Client: What are we starting from, and how does the binder sit?

The target, a DUF2190 family protein from Pseudomonas: MKQTTGEVRAINRQSARVGVYVTEEDGHTVLELGPANDVDIGDVIEWDSGTAVGTQTYRNLTKGWADEVYVAKHGVAAANLEVQLLVGS

The starting design, a 90-residue minibinder: MTVAELFSRLSEENKQKIKREVGDPNITAEKAEDMFEDYKKRFGPGTPLAKLVVRIKEEMKKDPELYEDETIAYLLIVLIKDYRKKIRNQ

Consultant: All structures and binding outcomes here are computed, not measured. The binder's fifth helix lies against a short target helix. Its Thr71 hydrogen bonds to target Asn80 and Gln84 and, like Leu75, rests on target Val83. Binder Tyr74 spreads over target Val83, Gln84, Leu86 and Gly88, hydrogen bonding to the backbone there and to target Arg17. Binder Leu52 and Val78 meet target Leu86.

In the loop before the fifth helix, Tyr67 and Glu68 contact target Asn80. Salt bridges join binder Arg55 to target Glu82, and binder Glu70 to target Lys73.

Client: In the binder, would glutamate 68 to aspartate, glutamate 70 to histidine, leucine 75 to alanine and valine 78 to tyrosine help or hurt the interaction?

Consultant: Hurt, and badly, in the prediction. The mutant has no reliable placement on the target. It removes the charge paired with target Lys73, shrinks a side chain covering Val83 and puts a bulky ring by Leu86. Any of these could be responsible.

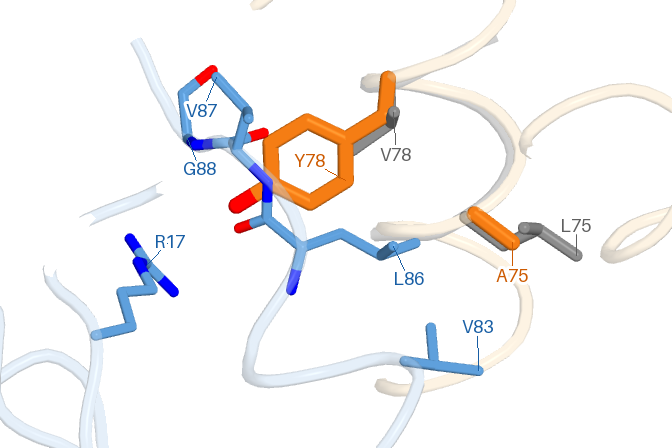
Valine 78 to tyrosine and leucine 75 to alanine, overlaid on the earlier pose by target Val83 and Leu86, with old side chains gray, new ones orange and target residues blue. In every panel, a dashed line is a polar contact in that particular model; the text counts only contacts that most of the models share.

Client: Would threonine 71 to proline be considered affinity-maturing?

Consultant: No, it sharply erodes predicted affinity. No convincing complex forms. Proline lacks the hydroxyl that threonine offers target Asn80 and Gln84, and it probably distorts the binder's fifth helix too.

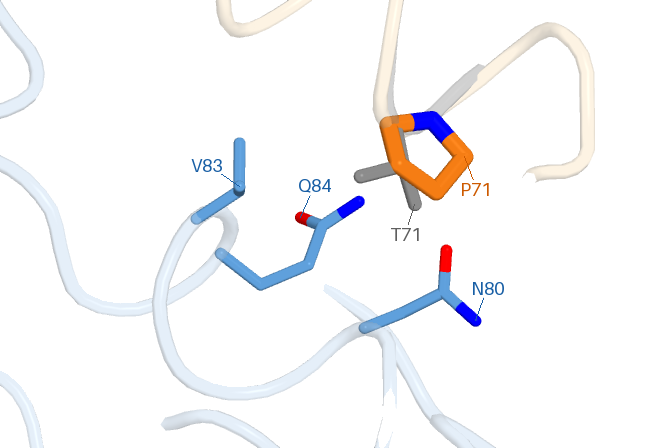
Threonine 71 to proline, overlaid on the earlier pose by target Asn80, Val83 and Gln84.

Client: True or false: valine 54 to serine, lysine 57 to glutamate, tyrosine 67 to histidine and glutamate 68 to aspartate would together outperform the running best.

Consultant: True, the mutant is predicted to bind better and becomes the running best. Where Tyr67 leans on target Asn80, His67 hydrogen bonds to it and rests against Ala79. Binder Asp68 now only grazes Asn80, and Thr71 loses its bond to that residue. Positions 54 and 57, in the fourth helix, make no lasting target contact. The histidine is a plausible contributor, but its effect isn't isolated.

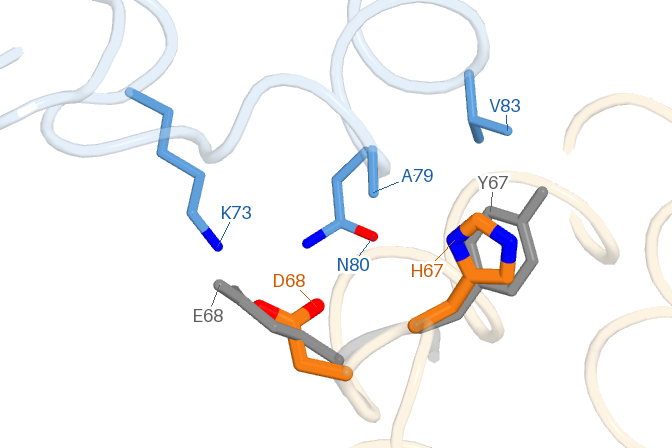
Tyrosine 67 to histidine and glutamate 68 to aspartate, near target Ala79 and Asn80.

Client: Is the mutant with leucine 66 to methionine, histidine 67 to threonine and tyrosine 74 to serine a stronger binder?

Consultant: No, it's predicted to be far weaker. Its position on the target becomes uncertain. Serine offers little to replace tyrosine's packing around target Val83, while both loop residues touching target Ala79 change as well, so the blame can't be divided.

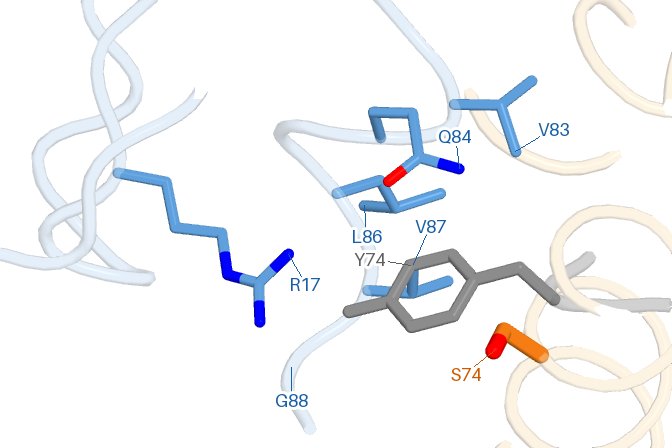
Tyrosine 74 to serine, near target Val83, Gln84 and Leu86.

Client: Do leucine 52 to phenylalanine, histidine 67 to phenylalanine and glutamate 70 to isoleucine strengthen the binder's hold?

Consultant: No, modelled binding gets much weaker. No clear docking emerges. The new side chains at 67 and 70 can neither hydrogen bond to target Asn80 nor pair with Lys73, and a ring at 52 may crowd target Leu86.

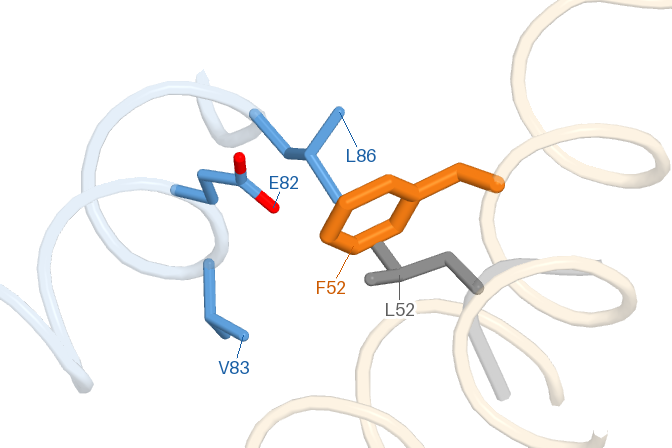
Leucine 52 to phenylalanine, near target Glu82, Val83 and Leu86.

Client: Would aspartate 68 to methionine, glutamate 70 to tyrosine and lysine 81 to histidine help or hurt?

Consultant: They're predicted to hurt greatly. The binder finds no dependable seat. Its Lys81 only brushes target Gly88, so I suspect the loss of the acidic side chains near target Lys73, including the Glu70 salt bridge.

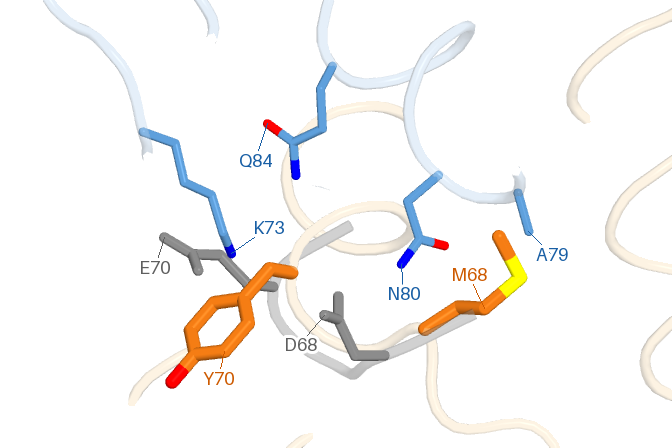
Glutamate 70 to tyrosine and aspartate 68 to methionine, overlaid on the earlier pose by target Lys73 and Asn80.

Client: Would threonine 71 to asparagine mature affinity?

Consultant: No, computed affinity falls steeply. Yet Asn71 keeps threonine's contacts and adds a hydrogen bond to target Asn80. Elsewhere, binder His67 comes off target Ala79, and binder Tyr74 loses its bond to the target's Gly88 backbone. Threonine's compact, branched shape may let its neighbours settle in a way that an extra bond can't make up for.

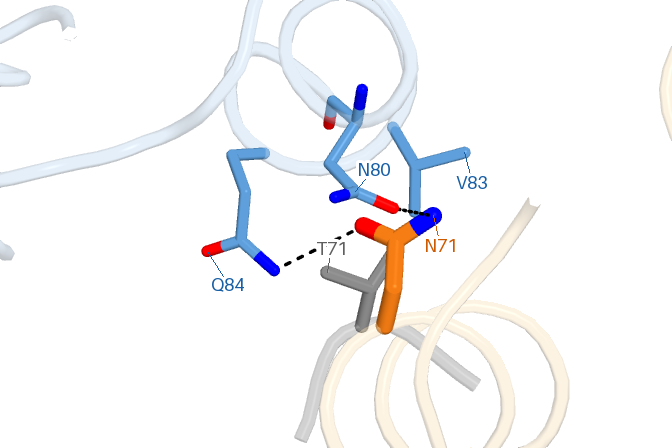
Threonine 71 to asparagine, near target Asn80, Val83 and Gln84.

Client: True or false: leucine 52 to alanine, histidine 67 to isoleucine and glutamate 70 to aspartate would beat the running best.

Consultant: False, the mutant is expected to fall far short. Ala52 still touches target Leu86 and Asp70 still pairs with target Lys73, but Ile67 merely rests on target Asn80, without histidine's hydrogen bond or Ala79 contact. Binder Val78 leaves Leu86, and Tyr74 loses its bonds to the target backbone at Val87 and Gly88. New contacts with target Val83, Asn80 and Arg17 apparently don't compensate.

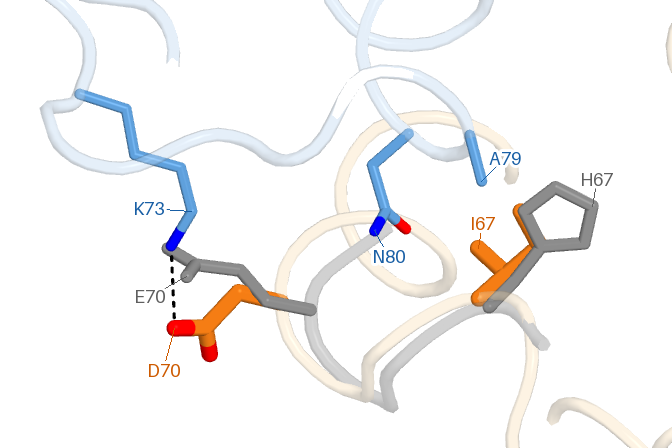
Histidine 67 to isoleucine and glutamate 70 to aspartate, near target Lys73, Ala79 and Asn80.

Client: Is the aspartate 68 to proline mutant a stronger binder?

Consultant: No, it's a much weaker one by prediction. It has no well-defined bound position. Asp68 hardly reaches target Asn80, so lost contact explains little. Proline may force the loop into an unsuitable shape, or the missing charge may matter.

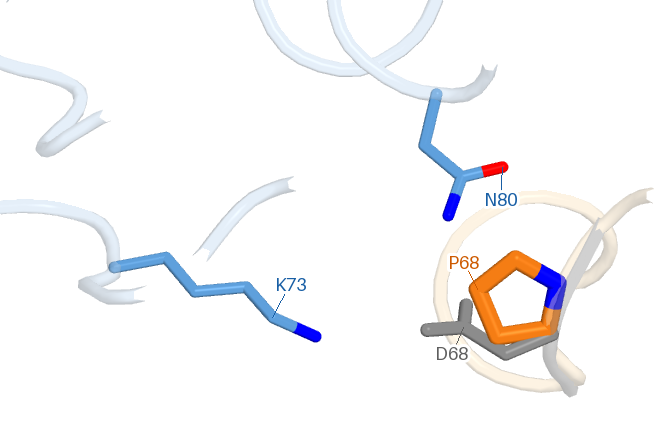
Aspartate 68 to proline, overlaid on the earlier pose by target Lys73 and Asn80.

Client: Do glutamine 16 to glutamate, leucine 66 to phenylalanine and tyrosine 74 to valine strengthen the hold?

Consultant: Yes, predicted binding strengthens, and this becomes the running best. Val74 sits against target Val83 and Val87, giving up tyrosine's hydrogen bonds to the target backbone. Phe66 meets target Ala79 as leucine does, and Glu16, in the second helix, has no steady target partner. Binder Glu70 gains a hydrogen bond to target Gln84, while binder Leu52 eases off target Leu86. No single mutation can take the credit, but the tyrosine's broad network proves dispensable in this combination.

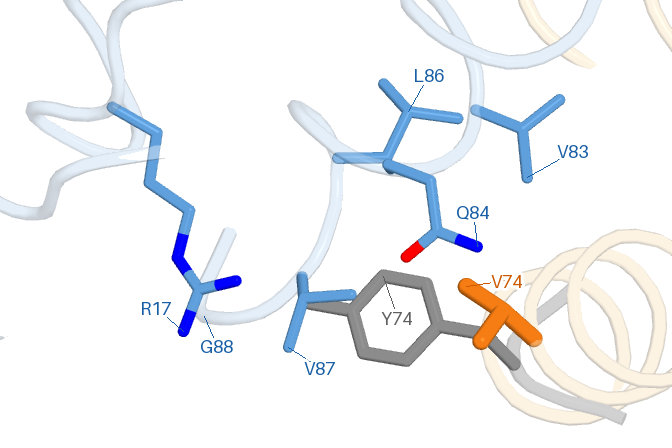
Tyrosine 74 to valine, near target Val83, Gln84 and Val87.

Client: Would leucine 52 to valine, arginine 55 to histidine, valine 74 to alanine and leucine 75 to isoleucine help or hurt?

Consultant: Hurt severely, as modelled. No trustworthy arrangement appears. Histidine, shorter and mostly neutral, is unlikely to keep arginine's salt bridge to target Glu82, and the mutations at 74 and 75 may loosen the packing around target Val83.

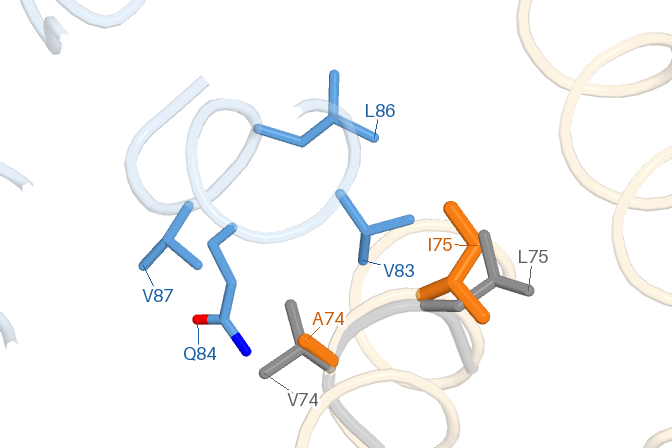
Valine 74 to alanine and leucine 75 to isoleucine, overlaid on the earlier pose by target Val83 and Val87.

Client: Would leucine 52 to glutamate count as affinity-maturing?

Consultant: No, it erodes predicted affinity heavily. The binder no longer docks convincingly. Leu52, in the fourth helix, only skims target Glu82, Val83 and Leu86, but a negative charge probably sits poorly beside an acid and a hydrophobic patch.

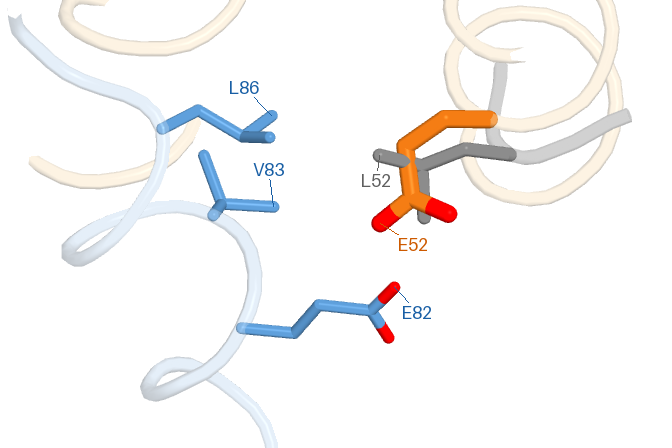
Leucine 52 to glutamate, near target Glu82, Val83 and Leu86.

Client: True or false: leucine 52 to tyrosine would outperform the running best.

Consultant: False, it's predicted to underperform by a wide margin. The placement is again uncertain, this time without added charge. Leucine's light contacts don't explain such sensitivity; perhaps its size and greasiness help position the binder's own helices.

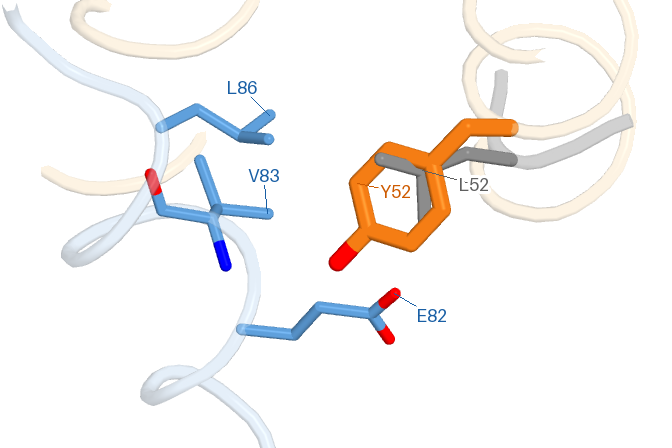
Leucine 52 to tyrosine, near target Glu82, Val83 and Leu86.

Client: Does aspartate 68 to glutamate make a stronger binder?

Consultant: No, it's predicted to be weaker. In the running best, Asp68 now hydrogen bonds to target Asn80. The longer glutamate does too, adds packing and a backbone hydrogen bond there, and forms a salt bridge with target Lys73. Binder Thr71 even regains its bond to Asn80. The contacts don't account for the decline, so a busier interface is no guarantee of improvement.

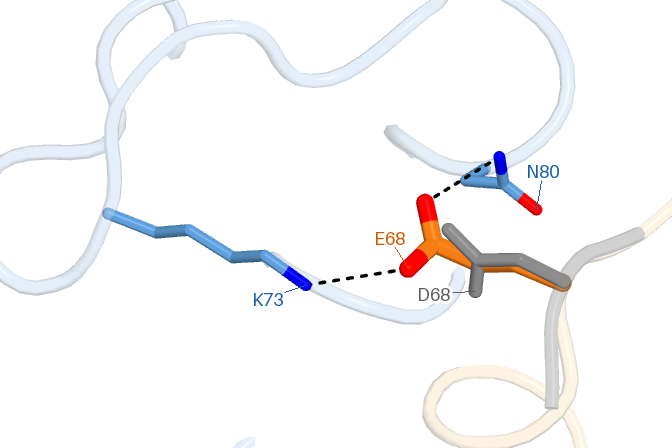
Aspartate 68 to glutamate, near target Lys73 and Asn80.

Client: Do arginine 55 to lysine, aspartate 68 to glutamine and threonine 71 to histidine strengthen the hold?

Consultant: No, computed binding gets far weaker. The complex is left poorly defined. Lysine keeps the charge facing target Glu82 with less reach, and glutamine removes the charge by target Asn80. Histidine may be too bulky against target Asn80 and Val83, which would fit the earlier sensitivity at binder position 71.

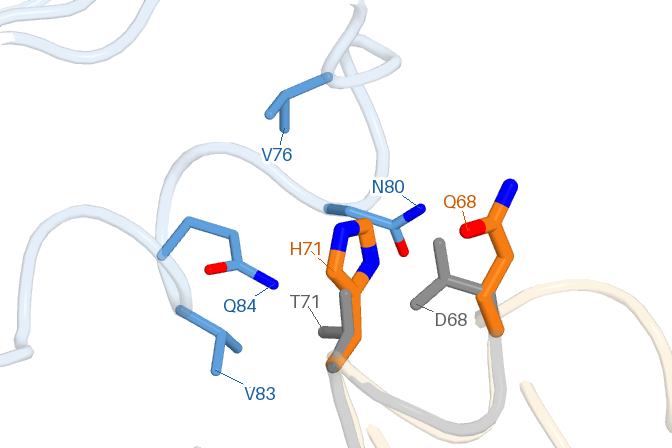
Threonine 71 to histidine and aspartate 68 to glutamine, overlaid on the earlier pose by target Asn80, Val83 and Gln84.

Client: Would valine 78 to isoleucine help or hurt?

Consultant: Help, according to the prediction, and it becomes the running best. Both side chains reach from the fifth helix to target Leu86, and isoleucine's extra carbon probably fills that hydrophobic contact more snugly. The gain comes even though binder Val74 loses touch with target Val87.

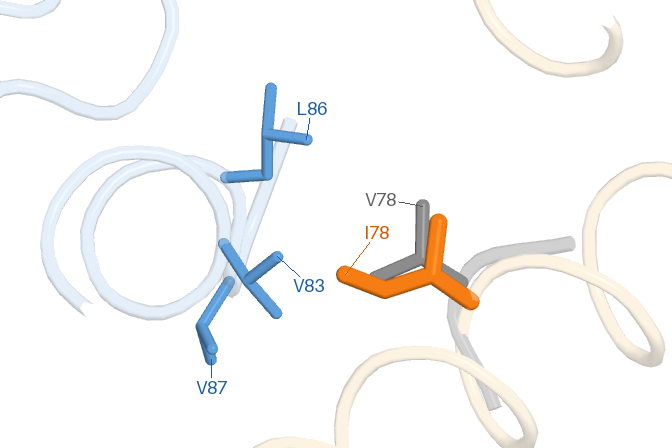
Valine 78 to isoleucine, near target Val83, Leu86 and Val87.

Client: Would arginine 55 to histidine, phenylalanine 66 to leucine, aspartate 68 to serine and glutamate 70 to tryptophan mature affinity?

Consultant: No, expected affinity drops a long way. The mutant lacks a credible bound position. It gives up the salt-bridge partners of target Glu82 and Lys73, a likely cause, though the loop residues facing target Ala79 and Asn80 change too.

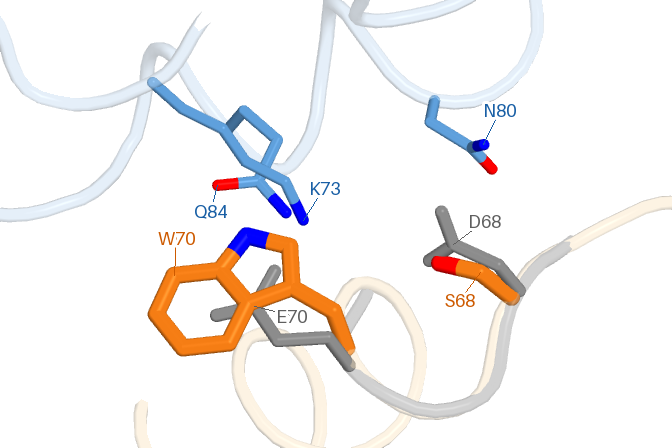
Glutamate 70 to tryptophan and aspartate 68 to serine, overlaid on the earlier pose by target Lys73, Asn80 and Gln84.

Client: Which design comes out best overall?

Consultant: The one that adds valine 78 to isoleucine: MTVAELFSRLSEENKEKIKREVGDPNITAEKAEDMFEDYKKRFGPGTPLAKLVSRIEEEMKKDPEFHDDETIAVLLIILIKDYRKKIRNQ

It carries Glu16, Ser54, Glu57, Phe66, His67, Asp68, Val74 and Ile78. Its predicted binding is far better than the starting design's, and its interface is modelled with confidence.

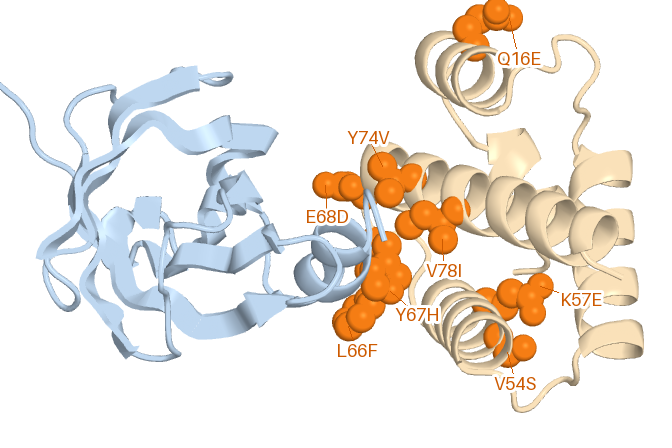
The whole final complex, with the target pale blue, the binder pale orange and side chains that differ from the start as orange spheres.

Client: So what does this target want from a binder?

Consultant: The predictions favor branched hydrophobic side chains along one helix face: binder Val74 and Leu75 on target Val83, and Ile78 on target Leu86. Beside them they favor a small, polar threonine at 71, fitted against target Asn80 and Val83 and hydrogen bonded to Gln84.

In the binder's loop, Phe66 and His67 cover target Ala79, while His67 and Asp68 hydrogen bond to target Asn80. Binder Arg55 and Glu70 supply opposite charges for target Glu82 and Lys73. Every mutant altering either fares much worse, though always alongside other mutations.

The predictions argue against proline at binder positions 68 or 71, asparagine at 71, the longer glutamate at 68, and an acid or a large ring in place of Leu52. They appear to reward close fit more than extra hydrogen bonds.